User: What is this target, and where does the binder sit on it? These are the sequences I have.
Target: MADPYRKESIMLTVSQLLTNKRTWNEGDFGSNRIERLHTISQACTTLDAARLMNEHRVGSLIVTDGFDDMCGIITERDILTRVIAEERSPIETPVSRVMTREVISCSSTTKLSAVRSMMKDKRIRHIPVIDDGSIVGIISIGDLNAANNADLSIEVKSMREYITQG
Starting nanobody: QVQLVESGGGLVQAGGSLRLSCAASGFTVSTYNMHWYRQAPGKEREWVAAIRSKNGETHYADSVKGRFTISRDNAKNTVYLQMNSLKPEDTAVYYCNVRLIDGGGIFTQYWGQGTQVTVSA

Predicted starting complex, target first:
């Protein structure tokens, strides 16, 4: 019989978080959130990138090549510093020329504790999840916080059951 | 350390064929999606073909569909690009590419030095 003080796993992986996030969106009452990756082809213009960021109210886009493999990320700061400040034409400057190619990322097997440390150490709020060069998701600080809250709720419930039985 | 070494380029007449090779070390080619790119003089580097690690599915740019074939030999840890019915517009330096997360958690693209393909009319 399971120990009522047994803690649900704290050492969750990114894979488990993404599975839980999908279940949460599909089974949560009053919520139909669908995870959306905001992407743009590296061949699109930086004007296209700015318009997509504005339309979706996001500060960054995952840049993809010919069949949706991530090849970089482009941010509002990249556009400001590498297009506007450099007096390049947004209509004529492709995303590939100004995107960030070295992107802090994790895999589906990465531990959530490691992801949390990466976000803290690099002061970033979103980390792409990449398996074998293919995008499989994105993790936000909000996702990590939501997963942590779920674990704490399980612990409180387990302790209540132990106290009332004994 | 990750290394990619392309070979097999050269001068060929229009309508001819070449087979490019990309010998990989520091990782297993079957574990990662592998790509070929090319860059013509004065042009941006453009994607040509890819082979997925999962299932071995292949994908091609429209400009090369039906003429180029990407493949891999896992025993030799090598990726190939068979180029048939070559046209002068295929003239470029061809690069092999892999993307993986390094030990520091940074998504990094690795490129070979490239191999020149020149197609004369």
């Amino acid at each position: 019989m399971a120990d009522p003080y047994r803690k649900e796993s704290i050492m969750l992986t990114v894979s488990q978080l993404l599975t839980n996030k999908r279940t949460w969106n599909e089974g949560d009452f009053g919520s139909n959130r669908i995870e959306r990756l905001h992407t743009i082809s590296q061949a699109c213009t930086t004007l296209d990138a700015a318009r997509l960021m504005n339309e979706h109210r996001v500060g960054s886009l995952i840049v993809t090549d010919g069949f949706d493999d991530m090849c970089g990320i482009i941010t509002e700061r990249d556009i400001l510093t590498r297009v506007i400040a450099e007096e390049r034409s947004p209509i004529e400057t492709p995303v590939s020329r100004v995107m960030t190619r070295e992107v802090i990322s994790c895999s589906s097997t990465t531990k959530l504790s490691a992801v949390r440390s990466m976000m803290k150490d690099k002061r970033i709020r979103h980390i792409p999840v990449i398996d074998d060069g293919s995008i499989v998701g994105i993790i936000s600080i909000g996702d990590l916080n939501a997963a942590n809250n779920a674990d704490l709720s399980i612990e409180v419930k387990s302790m209540r059951e132990y106290i009332t039985q004994g | 350390q990750v290394q990619l070494v392309e070979s097999g380029g050269g001068l060929v007449q229009a309508g001819g064929s070449l087979r490019l090779s990309c010998a990989a070390s520091g990782f297993t080619v079957s574990t990662y999606n592998m790509h070929w790119y090319r860059q013509a003089p004065g042009k941006e580097r453009e994607w040509v073909a890819a082979i997925r690690s999962k299932n071995g599915e292949t994908h091609y740019a429209d400009s090369v569909k039906g003429r180029f074939t990407i493949s891999r030999d896992n025993a030799k840890n090598t990726v190939y690009l068979q180029m048939n019915s070559l046209k002068p517009e295929d003239t470029a330096v061809y690069y092999c590419n892999v993307r993986l997360i390094d030990g520091g958690g940074i998504f990094t693209q690795y490129w070979g030095q490239g191999t020149q393909v020149t197609v004369s009319a």

Model: The target is a bacterial CBS domain-containing protein, possibly one domain of a longer chain; CBS domains often bind adenosine-containing ligands. The modelled site combines acidic residues (target D65, D69, E102, D132) with greasier ones (target F67, M70, V103, I130), plus a basic patch at target R97. The nanobody meets it with all three CDRs and some framework, numbered here sequentially along the chain. Every structure and outcome discussed below is computed, not measured.

User: Suppose someone swapped in Y to N at position 32, R to G at position 52 and I to K at position 101. Would that be an upgrade for binding?

Model: No, a large downgrade is predicted. In the parent sequence, CDR1 Y32 only grazes target D132, CDR2 R52 lies on target F67 and H-bonds with target S134, and CDR3 I101 sits against target S105, C106 and I130. The variant has no reliably modelled pose, so its new contacts can't be read. A charged K101 probably suits that partly greasy contact poorly, but the three mutations can't be separated.

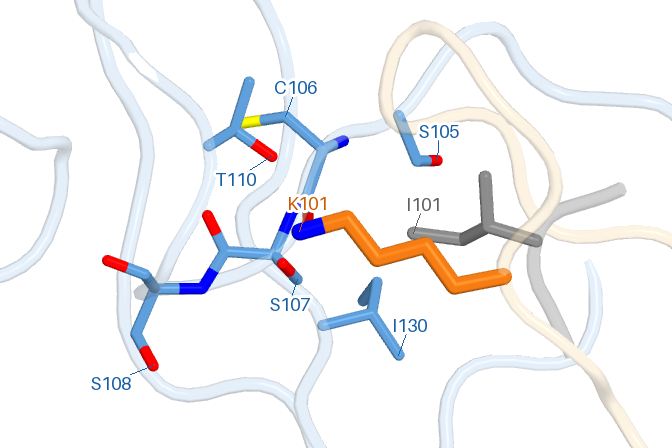
I to K at binder position 101 near target S105, C106 and I130, with the old side chain gray, the new one orange and target residues blue. Only one of the repeated predictions is pictured each time, with dashes for its possible hydrogen bonds; the discussion ignores those that don't recur across predictions.

User: Would you keep the variant with A to I at position 50, R to K at position 99 and F to L at position 107, or drop it?

Model: Drop it; predicted binding suffers badly. Before the change, A50 in CDR2 touches target F67. In CDR3, R99 forms a salt bridge with target D65 and H-bonds to the backbone of target M70, while F107 covers target M70, C71, V103 and I130 and pairs backbone to backbone with V103. The model loses confidence in the pose afterwards. Losing the F107 ring may cost contact, though the blame is shared among three mutations.

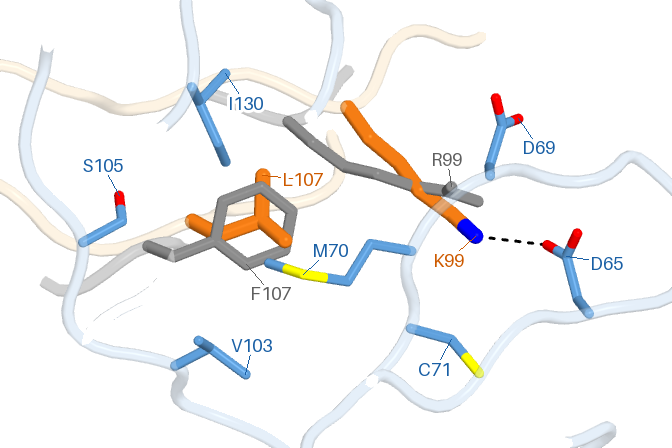
F to L at binder position 107 and R to K at position 99, near target D65, M70, C71, V103 and I130.

User: Would a variant with I to L at position 101, I to L at position 106 and T to R at position 108 be preferred over the parent sequence for engaging the target?

Model: Yes, it is predicted to bind much better, and all three CDR3 mutations carry forward. L101 keeps the contacts of I101 and adds target S107; L106 keeps target E102 and I104 and adds V103. T108 had no steady contact, whereas R108 forms a salt bridge with target E102. That pairing of opposite charges plausibly helps, but no variant isolates it. The gain comes despite losing the H-bond from R52 to target S134.

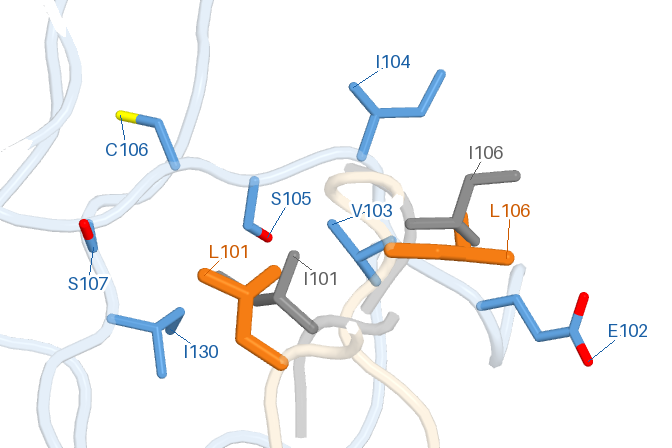
I to L at binder positions 101 and 106, near target E102, V103, I104, S105, C106, S107 and I130.

User: If it isn't too much trouble, could you let me know whether A to W at position 50, R to I at position 52 and L to W at position 101 are likely to hurt the interaction with the target?

Model: Yes, together they are predicted to hurt it a great deal. In the parent, A50 and R52 of CDR2 both rest on target F67, and L101 fits against target S105, C106, S107 and I130. No dependable pose emerges for the variant. Two much larger W side chains may crowd the interface, but the model doesn't show which mutation does the damage.

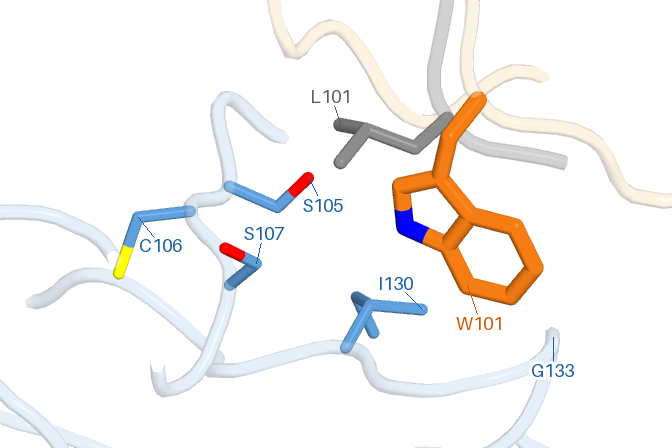
L to W at binder position 101, near target S105, C106, S107, I130 and G133.

User: Does a variant with R to N at position 99, L to Y at position 106 and F to V at position 107 enhance binding of the binder to the target?

Model: No, binding is predicted to be much reduced. All three sit in CDR3. R99 bridges to target D65, L106 rests on target E102, V103 and I104, and F107 covers target M70, V103, I130 and G133. The variant's placement is too uncertain to read. V107 is smaller than F and has no ring, which may again cost contact, though its partners could matter just as much.

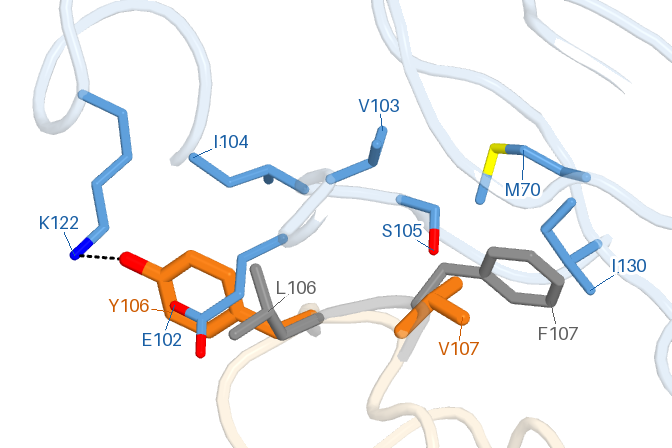
F to V at binder position 107 and L to Y at position 106, near target M70, E102, V103, I104 and I130.

User: Suppose someone swapped in Q to Y at position 109 alone. Would that be an upgrade for binding?

Model: No, it is a large predicted downgrade, and here one mutation is responsible. Q109, at the end of CDR3, touches target C71 and its side chain H-bonds to the C71 backbone. Y109 keeps both contacts. The losses are elsewhere: the E44 salt bridge with target R97, the H35 H-bond to target D65, and W47 packing on D65. The larger Y may push neighbouring parts of the binder out of place.

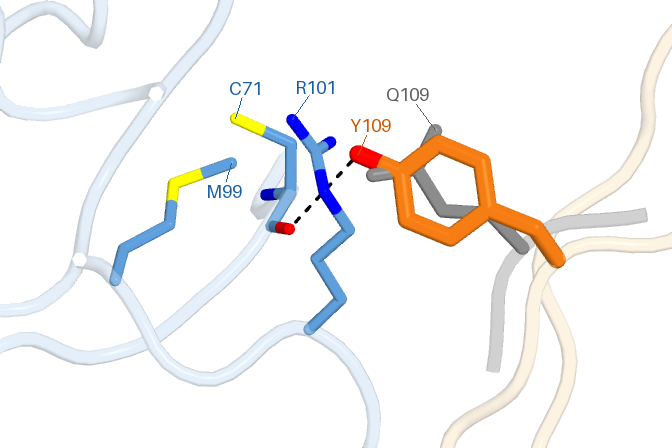
Q to Y at binder position 109, near target C71, M99 and R101.

User: Would you keep or drop the variant with R to K at position 52, R to I at position 99 and L to M at position 101?

Model: Drop it; binding is predicted to suffer heavily. The parent has R52 on target F67, R99 paired with target D65, and L101 against target S105, C106, S107 and I130. Once all three change, the pose can't be trusted. K52 even preserves the positive charge, so the contacts don't reveal which mutation matters most.

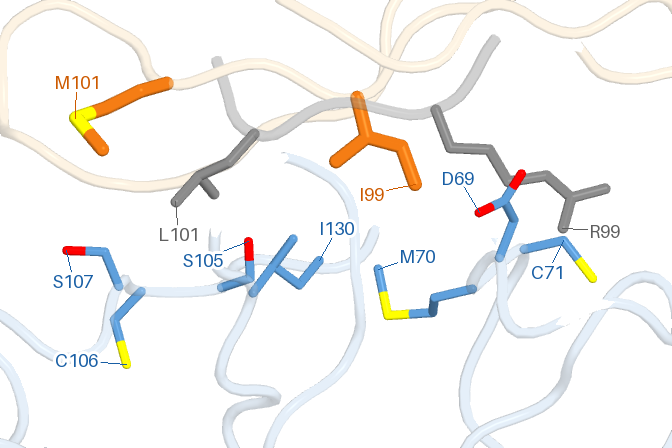
L to M at binder position 101 and R to I at position 99, near target D69, M70, C71, S105, C106, S107 and I130.

User: Would R to F at position 52, H to F at position 59 and F to M at position 107 be preferred over the parent sequence?

Model: No; the parent is predicted to bind far better. R52 and H59 in CDR2 both lie on target F67, and F107 covers target M70, V103, I130 and G133. The variant yields no firm pose. M107 is greasy but not aromatic, so a missing ring at 107 is one possible reason; the two CDR2 mutations may contribute too.

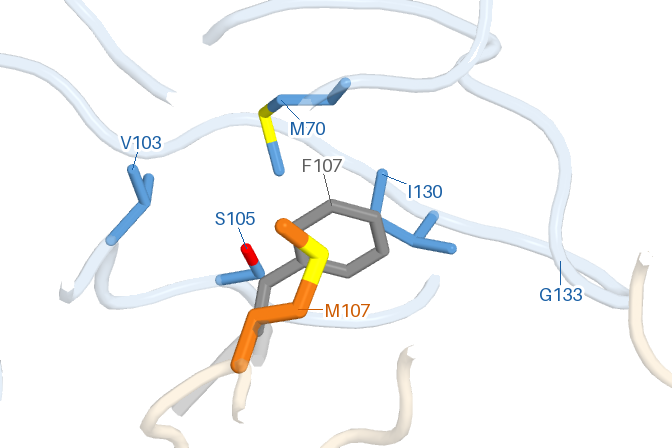
F to M at binder position 107, near target M70, V103, I130 and G133.

User: Could you let me know whether Y to D at position 32 is likely to hurt the interaction with the target?

Model: No, it is actually predicted to help, and D32 joins the parent. Y32 in CDR1 leans on target D132 and G133, while D32 hardly reaches them. Elsewhere, R52 gains H-bonds to target S134 and the F67 backbone, and S53 gains one to the D132 backbone. H35 loses its H-bond to target D65. The smaller side chain may leave room for those CDR2 contacts; an acid near D132 offers no obvious charge benefit.

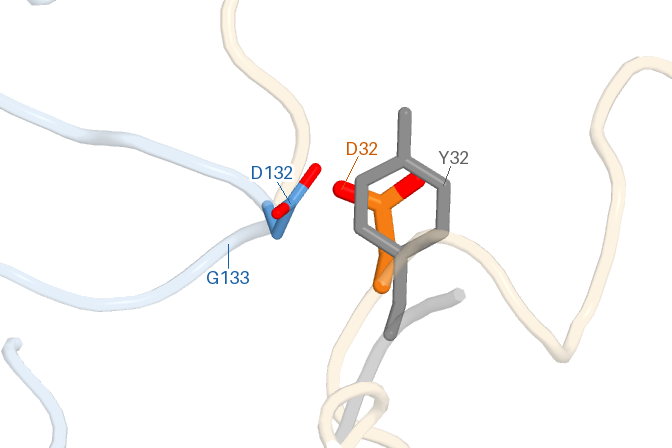
Y to D at binder position 32, near target D132 and G133.

User: Does combining N to D at position 55 with R to G at position 99 enhance binding?

Model: Yes, improved binding is predicted, and both mutations are kept. Position 55 in CDR2 has no steady target contact before or after. R99 gives up its salt bridge with target D65 and its packing on target C71, and G99 merely grazes target G133. H35 regains its H-bond to D65, though H-bonds from Y37, R52 and S53 disappear. The contacts don't really explain the gain, and neither mutation can claim it alone.

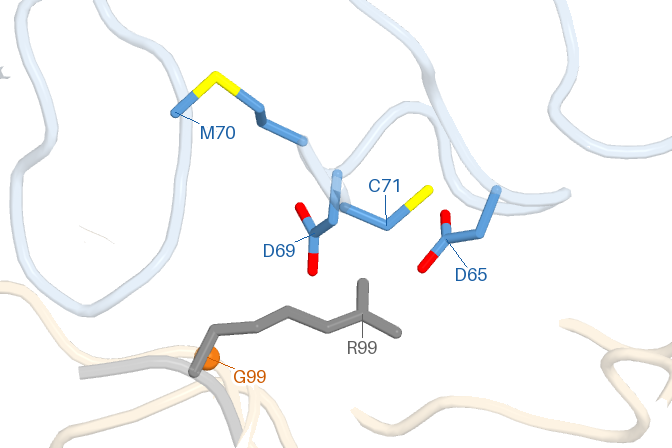
R to G at binder position 99, near target D65, D69, M70 and C71.

User: Suppose someone swapped in D to Y at position 32, L to I at position 100 and L to I at position 101. Would that be an upgrade?

Model: No, a downgrade is predicted. Y32 makes no steady contact in this setting, and position 100 makes none with either residue. L101 trades target S105, C106 and S107 for I130 alone. I is the same size as L but shaped differently, which may explain that shift; returning D32 to Y could also contribute.

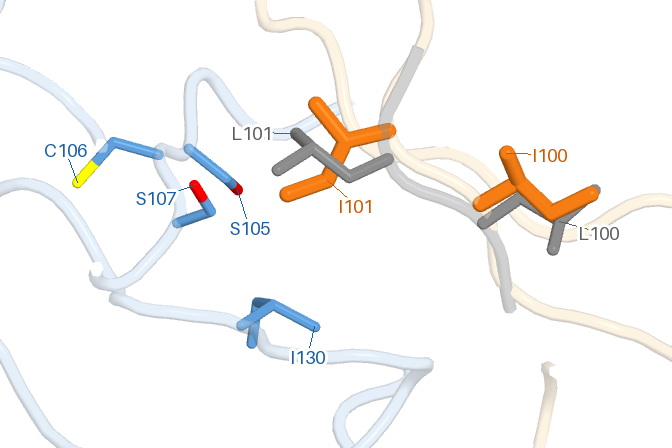
L to I at binder positions 101 and 100, near target S105, C106, S107 and I130.

User: Would you keep the G to P variant at position 103 or drop it?

Model: Either way; predicted binding hardly shifts. This CDR3 position has no steady target contact as G or as P, which fits the flat result. The parent sequence stays unchanged.

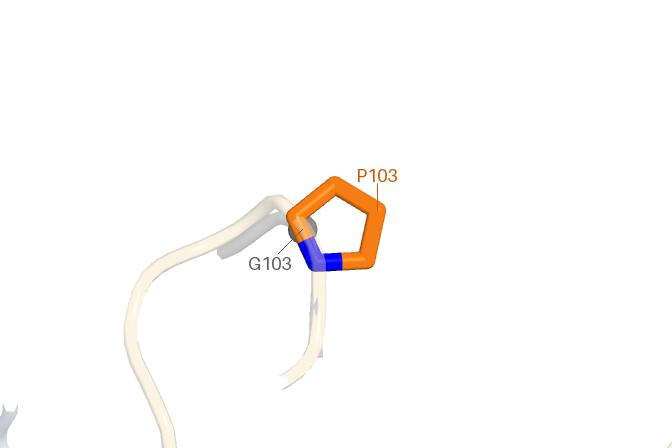
G to P at binder position 103, with no target residue close enough to be drawn.

User: Would D to Y at position 32, N to H at position 33 and L to W at position 106 be preferred over the parent sequence?

Model: No, the parent is predicted to bind far better. Y32 gains packing on target D132, and W106 touches target I104 as well as E102. N33, however, H-bonds with target D69 and S134, and H33 keeps only the S134 bond. That lost polar contact may matter, but larger side chains arrive at all three positions together.

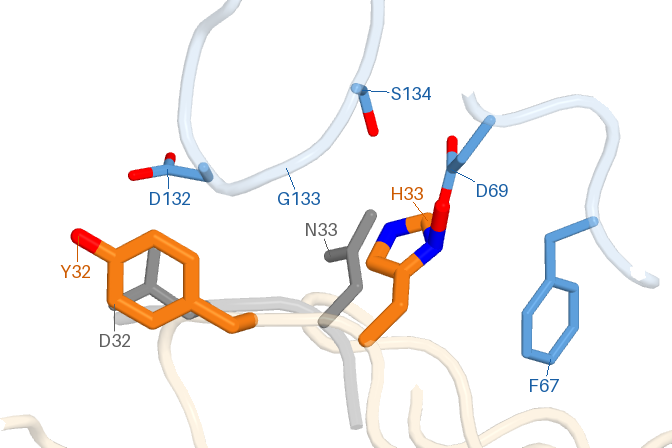
N to H at binder position 33 and D to Y at position 32, near target F67, D69, D132, G133 and S134.

User: Is T to Y at position 31 likely to hurt the interaction?

Model: No, the interaction is predicted to stay about the same. CDR1 T31 only skims target D132, and so does Y31, so the larger ring seems to find nothing new to hold. T31 stays in the parent.

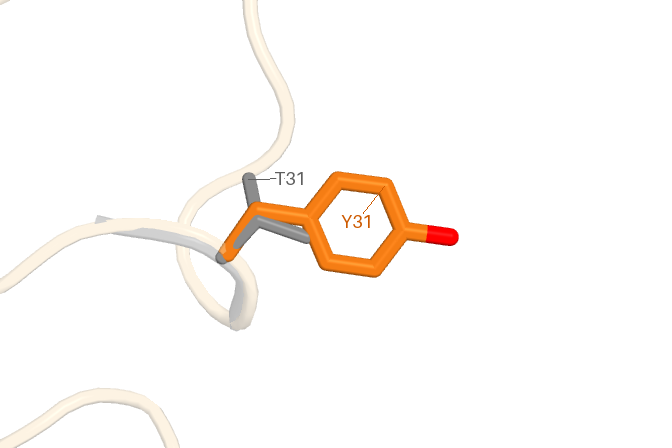
T to Y at binder position 31, with no target residue close enough to be drawn.

User: Does a variant with N to R at position 33 and R to Y at position 108 enhance binding?

Model: No, it is predicted to reduce binding sharply. The parent uses N33 to H-bond with target D69 and S134, and R108 to bridge to target E102. The variant's pose is unreliable. Y108 can't replace R108's positive charge opposite E102, a plausible loss, though R33 may be equally at fault.

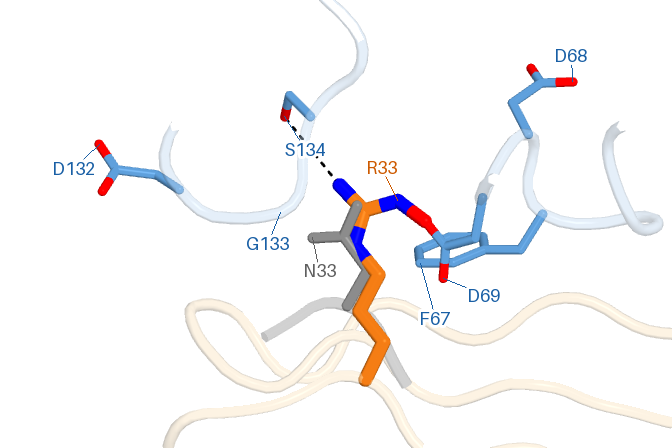
N to R at binder position 33, near target F67, D69, D132, G133 and S134.

User: Suppose someone swapped in L to F at position 101 and L to N at position 106. Would that be an upgrade?

Model: No, a steep downgrade is predicted. L101 rests on target S105, C106 and S107, and L106 on target E102. Neither replacement can be placed with confidence. F101 is bulkier and N106 more polar than L, so either could disturb the fit.

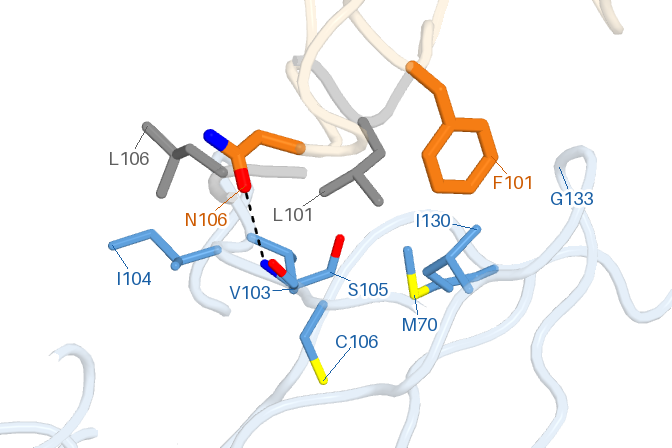
L to F at binder position 101 and L to N at position 106, near target M70, V103, I104, S105, C106, I130 and G133.

User: Which sequence comes out best overall?

Model: The best is the parent carrying D32, D55, G99, L101, L106 and R108, predicted to bind far better than the starting nanobody.
Final nanobody: QVQLVESGGGLVQAGGSLRLSCAASGFTVSTDNMHWYRQAPGKEREWVAAIRSKDGETHYADSVKGRFTISRDNAKNTVYLQMNSLKPEDTAVYYCNVGLLDGGGLFRQYWGQGTQVTVSA

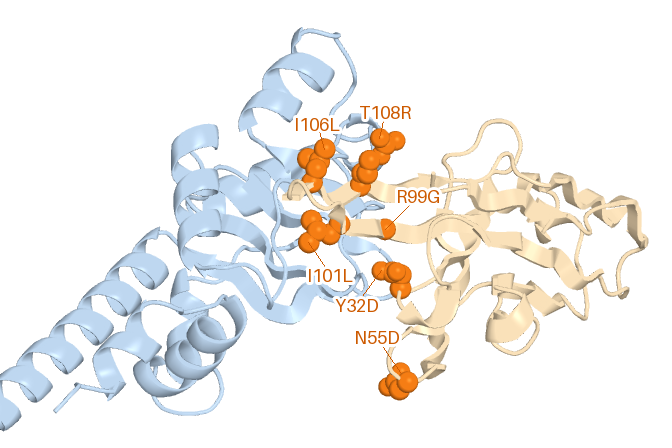
The whole final complex, with the target pale blue, the binder pale orange and the changed side chains as orange spheres.

User: So what does this target want from a binder?

Model: The predictions favor a CDR3 with L at 101 against target S105, C106 and S107, and F at 107 against target M70 and I130. Every other residue tried at 107 came in a much weaker variant, always with partners. At 106, L looks safer than Y, W or N, and R108 suits the acidic target E102; these too were tested only in combination. Q109 is the clearest position to protect, since Y alone is predicted to do serious harm.

In CDR1, N33 supplies polar contacts to target D69 and S134, and D32 is favored over Y. Around these, A50, R52, H59 and W47 cover target F67, H35 H-bonds with target D65 and D69, and E44 pairs with target R97. G99 is a caution: a salt bridge in the model isn't always worth keeping, although its gain arrived alongside D55. Positions 31 and 103 look tolerant of the one change tried at each. What the predictions advise against is charge or extra bulk at 101, and replacing the aromatic ring at 107.